The target is a short chain dehydrogenase from Pedobacter: MTLEKNTLAVVLNGSSLQGITAAKNLIHQYNRVLLVGHDRTELKAAMTEIAKQCPADKILYVEADLTRKSELAKLICLVKDKFGGADYVENCMQIEDATALAAFQTALKAFEEAALNSLQLA

The starting binder is a nanobody, numbered sequentially along its chain: QVQLQESGGGLVQAGGSLRLSCAASRSLDDIDYMNWYRQPPGMQRELVATIFPEDYTEYADSVKGRFTISRDRARNTVYLQMNSLKPEDTGVYYCNARDNGLTKWEEKTYWGQGTQVTVSS

The predicted pose of the binder on its target:
Amino acid sequence: MTLEKNTLAVVLNGSSLQGITAAKNLIHQYNRVLLVGHDRTELKAAMTEIAKQCPADKILYVEADLTRKSELAKLICLVKDKFGGADYVENCMQIEDATALAAFQTALKAFEEAALNSLQLA
Amino acid sequence: QVQLQESGGGLVQAGGSLRLSCAASRSLDDIDYMNWYRQPPGMQRELVATIFPEDYTEYADSVKGRFTISRDRARNTVYLQMNSLKPEDTGVYYCNARDNGLTKWEEKTYWGQGTQVTVSS
Repeated sequence: MTLEKNTLAVVLNGSSLQGITAAKNLIHQYNRVLLVGHDRTELKAAMTEIAKQCPADKILYVEADLTRKSELAKLICLVKDKFGGADYVENCMQIEDATALAAFQTALKAFEEAALNSLQLA
Repeated sequence: QVQLQESGGGLVQAGGSLRLSCAASRSLDDIDYMNWYRQPPGMQRELVATIFPEDYTEYADSVKGRFTISRDRARNTVYLQMNSLKPEDTGVYYCNARDNGLTKWEEKTYWGQGTQVTVSS
């Protein structure tokens, strides 16, 4: 079964256990799921685990550190240009340091503002 | 870029065996997973088998128990061992490689040229 439109769910910290669990639910609701994380090897392992439950071509991944402005900008461009925006964002980051958390929340807000809302605008 | 070349196809009697090979032009370490597809005469291409990192494998129901996908990392080659062949297994078999990472902002998929398998009664 496939979705009728080209929808995208984005999972931040997608190679984590929480991220993999979220992606396993999201593959039934969205056409594609994009895993965002820091480590290519962990992202590949996460993709393989999720692909046990769906066609593997539904799962994409990208290495990006959203706290870096250049990487955030590139991710926004990727999501908008390739997918027409994200239809859902699942945040699976667990950040204990208060300064790092504030920086991430700023980056997350920027990402959502720029890339999320394709469906709300329609 | 990855170039893929299939070999090992041919004519075989029902119940027989064949081993297909798919040689890659470079290391398979950057490829997320490899597939074998087949296209029966007059039909659409269909997925037969997949091999993932750490050699996890999946198979179409129609070939499960009869076909085995494997790889030789040193030779950059993926194999499809086909046993207990049936006339229904006749078709052109294609090797396919996928990289689902978007670090260079592109999905990448690569196809071989195909190798004919014909299973006679």

None of these binders was made or assayed, so every structure and outcome is a prediction.

The first trial makes D30N and D32E in the binder's CDR1, and the variant is expected to be a far weaker binder. In the starting design, D30 forms a salt bridge with target R40, while D32 pairs with target K44 and hydrogen-bonds to target Y61. The variant cannot be placed reliably, so whether the lost charge or the longer acid matters more is unclear. The starting design remains the baseline.

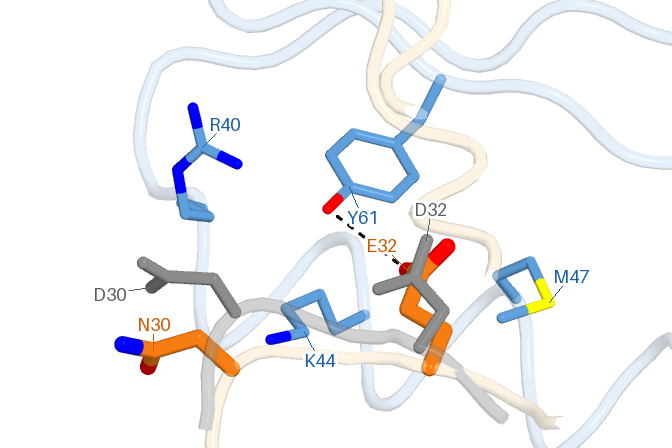
D30N and D32E, with old side chains in gray, new ones in orange, and target R40, K44, M47 and Y61 in blue. These views use one predicted model apiece and draw its polar contacts as dashes; the description keeps to bonds found in a majority of the models.

N100F and L102I, in CDR3, come out far behind in the prediction. Binder N100 hydrogen-bonds to the backbone of target A56 and I59, and both original residues pair backbone to backbone with target Y61. No dependable pose emerges for the variant, but a bulky ring or a branch near the backbone could disturb this strand pairing.

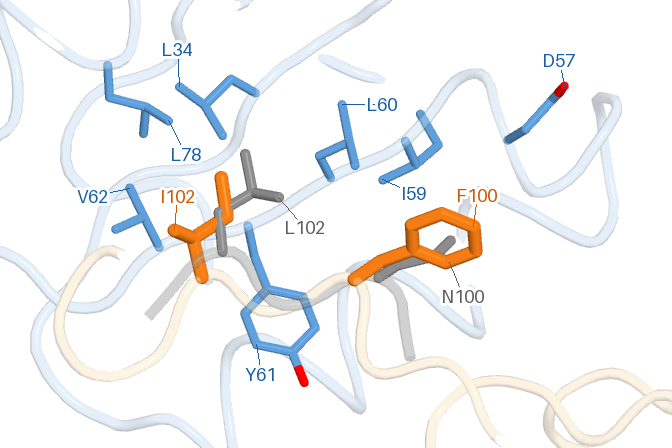
N100F and L102I beside target I59, L60, Y61 and V62.

Combining P53D in CDR2 with G101N in CDR3 gives a far better predicted binder. Both original residues only graze the target, whereas D53 forms a salt bridge with target K44, taking over from binder D32, and N101 rests against target Y61. Binder E54 also gains hydrogen bonds to target T48 and the A45 backbone. Either substitution could drive the gain, and both enter the baseline.

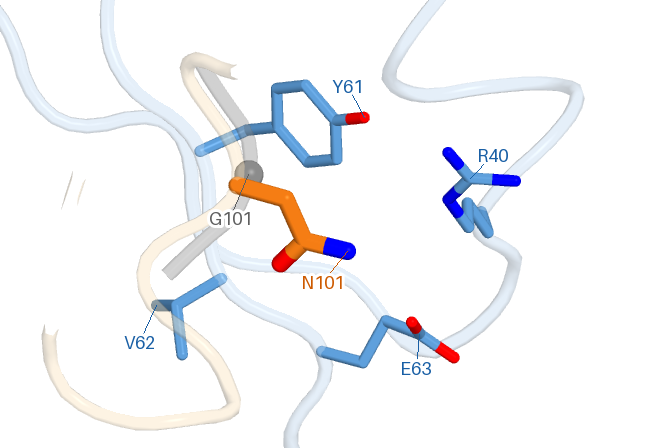
G101N with target R40, Y61, V62 and E63.

The next trial, N101I with E107Y in CDR3, is predicted to be very harmful. It removes the amide lying against target Y61 and the acid that pairs with target R32. Either loss might contribute, though the variant's placement is too uncertain to say.

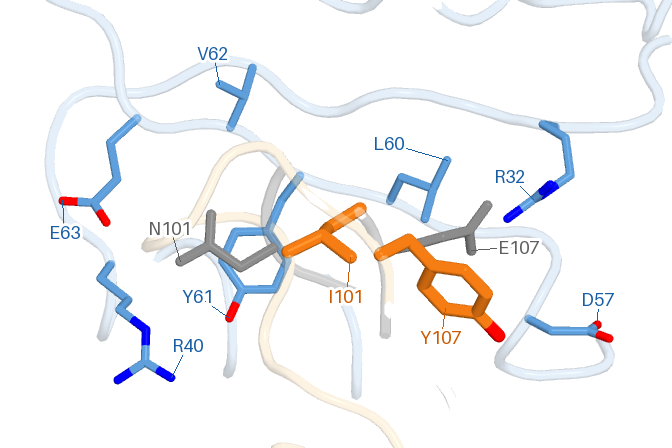
N101I and E107Y overlaid on the earlier design's pose, near target R32, L60 and Y61.

With D32M in CDR1 and F52L in CDR2, the design is expected to be a much weaker binder. Methionine still touches target M47 but cannot keep the aspartate's hydrogen bond to target Y61. Binder F52 spreads across target M47, T48, A51 and A56, of which leucine reaches only A56. Binder Y33 and E54 lose hydrogen bonds too, suggesting a wider loosening.

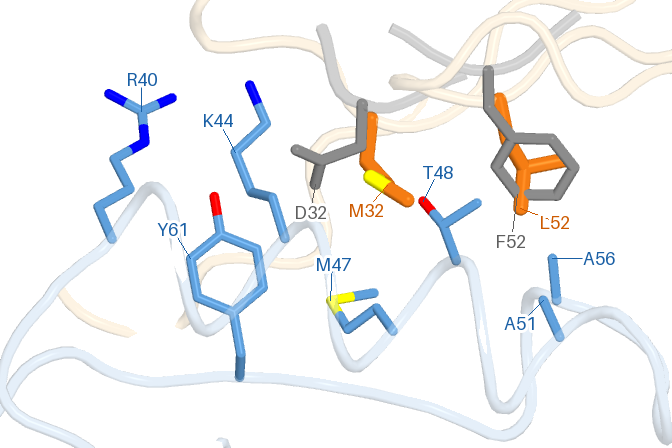
D32M and F52L among target K44, M47, T48, A51, A56 and Y61.

N100T and L102N together make a far poorer predicted binder, with no trustworthy pose. In the baseline, L102 lies against the hydrophobic target residues L60 and F83, where a polar amide is probably unwelcome. Threonine may also be too short to reach the target backbone as N100 does.

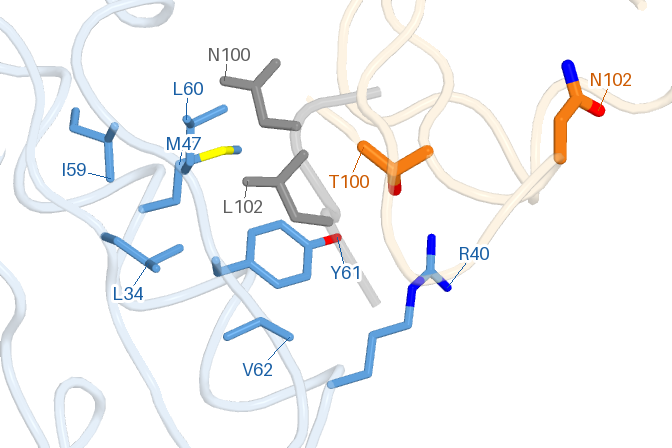
N100T and L102N overlaid on the earlier design's pose, with target M47, I59, L60 and Y61.

Y33F, alone in CDR1, comes out behind in the prediction. The ring still contacts target M47 and A56, but the hydroxyl's bond to the target D57 backbone is gone, and binder D53 loses its salt bridge. The hydroxyl thus appears useful beyond the ring's packing.

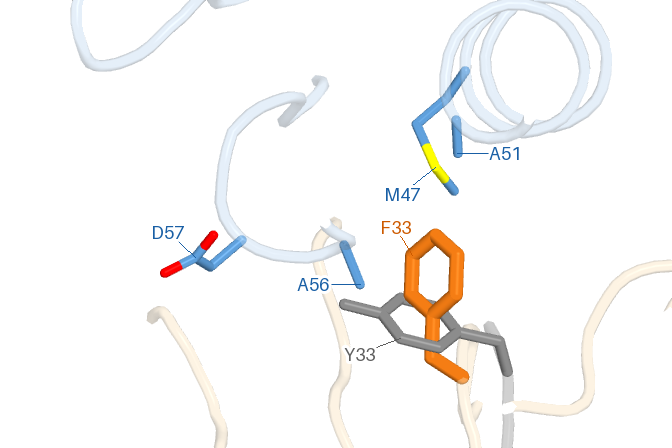
Y33F with target M47, A51, A56 and D57.

The trial of E54Y in CDR2 and E107K in CDR3 is predicted to be harmful. Tyrosine merely brushes the helix where E54 hydrogen-bonds to target A45 and T48. Lysine gives up the salt bridge to target R32, whose charge it shares, and finds no lasting partner. The cost cannot be divided between the two.

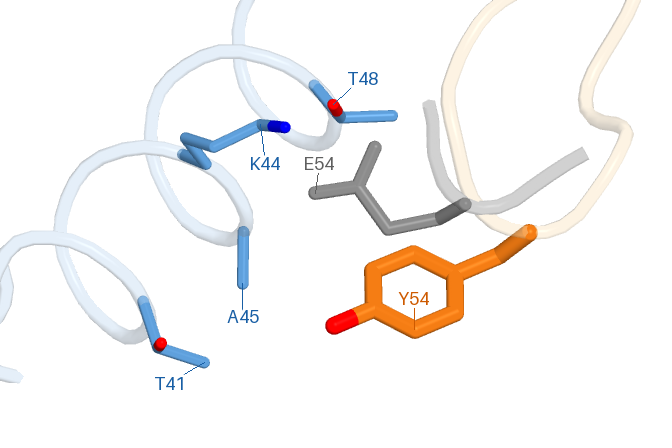
E54Y beside target T41, K44, A45 and T48.

D55G and E58K, both in CDR2, yield a better predicted binder. Position 55 makes no lasting contact before or after. E58 hardly reaches the target, but K58 hydrogen-bonds to the backbone of target A51 and C54. Carbonyl oxygens exposed at a helix end suit a positive side chain, which may explain the gain, although D55G could also contribute. Both are carried forward.

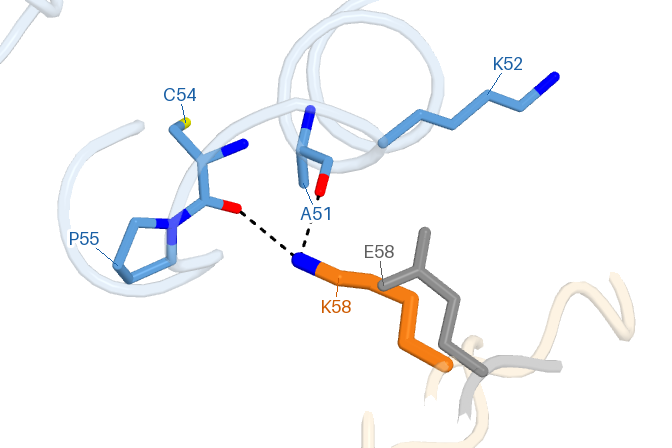
E58K with target A51, K52, C54 and P55.

In CDR3, N101M with W105F is predicted to be harmless, though no improvement. Methionine keeps the contact with target Y61 and adds R40. The smaller ring stays on target L78, trading K74 and K82 for C77 and D81. Binder D99 gains a salt bridge while T103 loses a hydrogen bond. These exchanges seem to cancel, and the baseline stands.

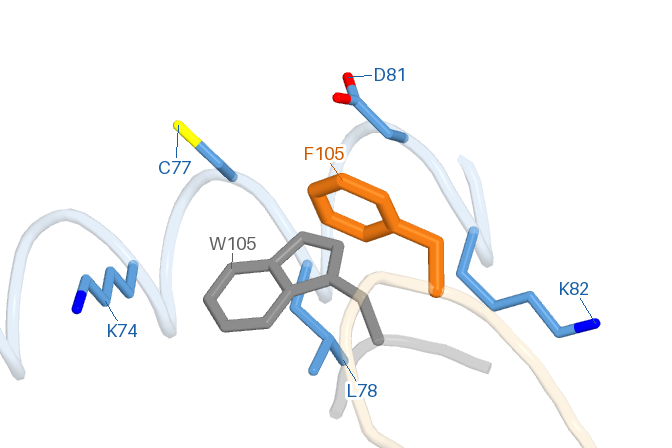
W105F among target K74, C77, L78, D81 and K82.

Y33S is expected to give a far weaker binder. Serine keeps neither the tyrosine's packing against target A56 nor its bond to the D57 backbone. Set beside the milder setback of Y33F on an earlier baseline, this suggests that ring and hydroxyl each contribute.

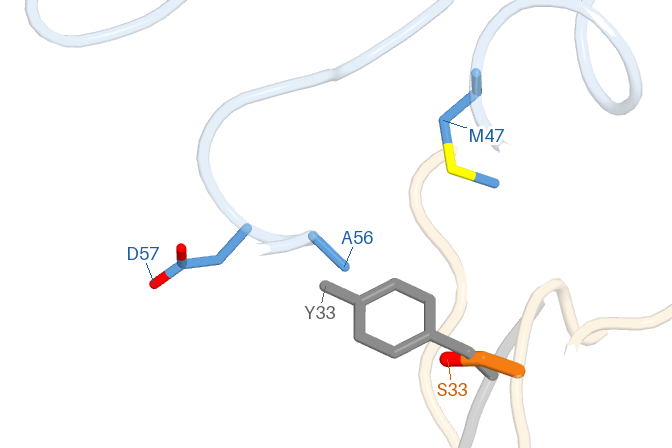
Y33S near target M47, A56 and D57.

Y56F in CDR2 and E107S in CDR3 come out about level with the baseline in the prediction. Phenylalanine holds on to target K52 but leaves T48. Serine drops the salt bridge to target R32, while binder R98 no longer sits near that same positive charge, which may compensate. That bridge therefore looks dispensable here. Neither substitution is kept.

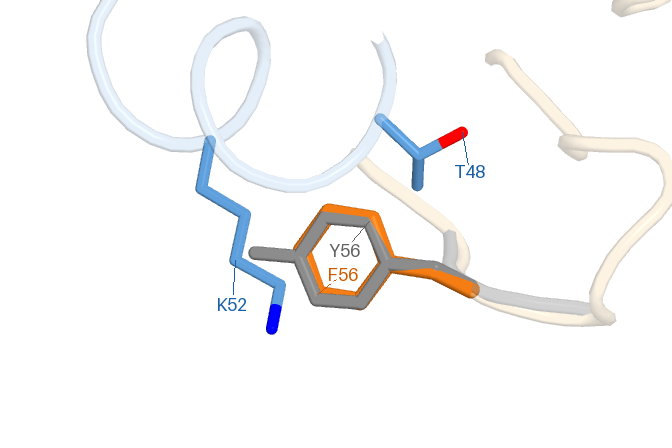
Y56F with target T48 and K52.

Pairing F52W with Y56H in CDR2 produces a poorer predicted binder. Despite its size, tryptophan loses the contact with target M47. Histidine leaves target T48, as does the hydrogen bond from binder E54. Since the Y56F variant tolerates losing that packing, suspicion leans toward F52W, but this trial does not isolate it.

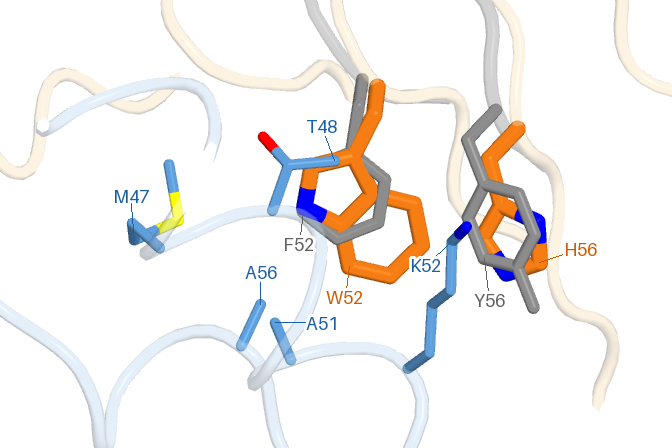
F52W and Y56H against target M47, T48, A51, K52 and A56.

D32W and K58F come out far behind in the prediction. Tryptophan touches a broad patch that includes target T48, A51 and I59, but gives up the aspartate's bonds to target Y61 and R40. Phenylalanine cannot replace the lysine's hydrogen bonds to the target backbone. Broader packing apparently does not make up for these polar contacts.

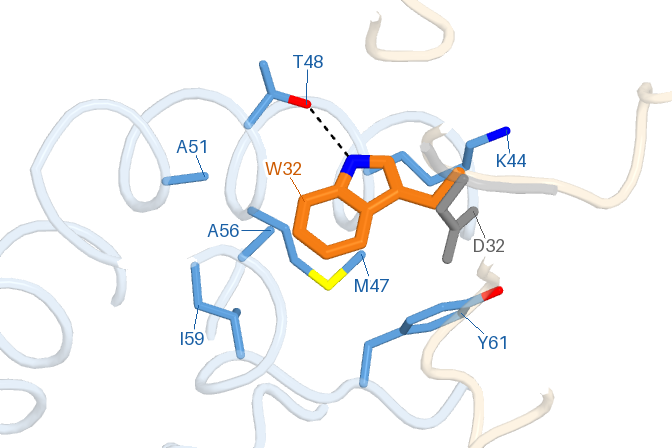
D32W among target K44, M47, T48, A51, I59 and Y61.

W105G, alone in CDR3, is predicted to be helpful and joins the baseline. Tryptophan lies against target K74, L78 and K82, whereas glycine scarcely meets that helix. The neighboring binder E106, however, gains a salt bridge with target K82. Removing the ring may give the loop the room or flexibility to form this pair.

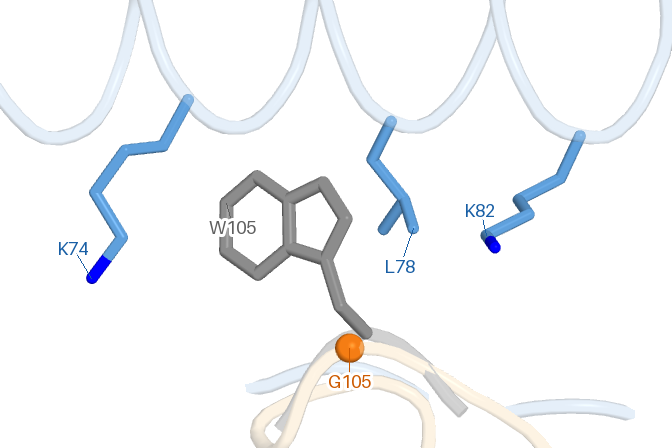
W105G with target K74, L78 and K82.

The best design carries P53D, D55G, E58K, G101N and W105G, and is a far better predicted binder than the start, with a confidently modelled interface: QVQLQESGGGLVQAGGSLRLSCAASRSLDDIDYMNWYRQPPGMQRELVATIFDEGYTKYADSVKGRFTISRDRARNTVYLQMNSLKPEDTGVYYCNARDNNLTKGEEKTYWGQGTQVTVSS

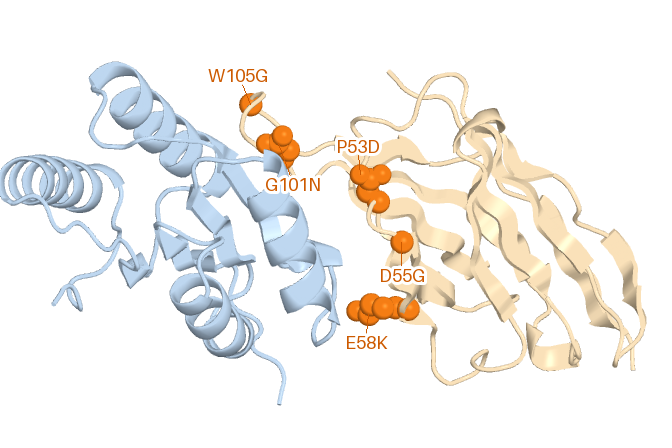
The final complex, with the target in pale blue, the binder in pale orange, and side chains that differ from the start as orange spheres.

The predictions favor a binder whose CDR3 pairs with the target strand at Y61, with an amide at binder position 100 reaching the target backbone and a leucine at 102 against target L60, L78 and F83. In CDR1, they favor a short acid at 32 bonding to target Y61 and a tyrosine at 33. In CDR2, they favor phenylalanine at 52 on the target helix, acids at 53 and 54 facing target K44 and T48, and lysine at 58 by the helix end. Most of these preferences are inferred from paired substitutions; only positions 33 and 105 are changed alone.

Binder positions 56, 101 and 107 tolerate some change, and glycine is preferred to tryptophan at 105, where it may let E106 reach target K82. The changes to avoid, by these predictions, are trimming binder Y33, disturbing N100 and L102 together, and trading well-placed hydrogen bonds for hydrophobic bulk.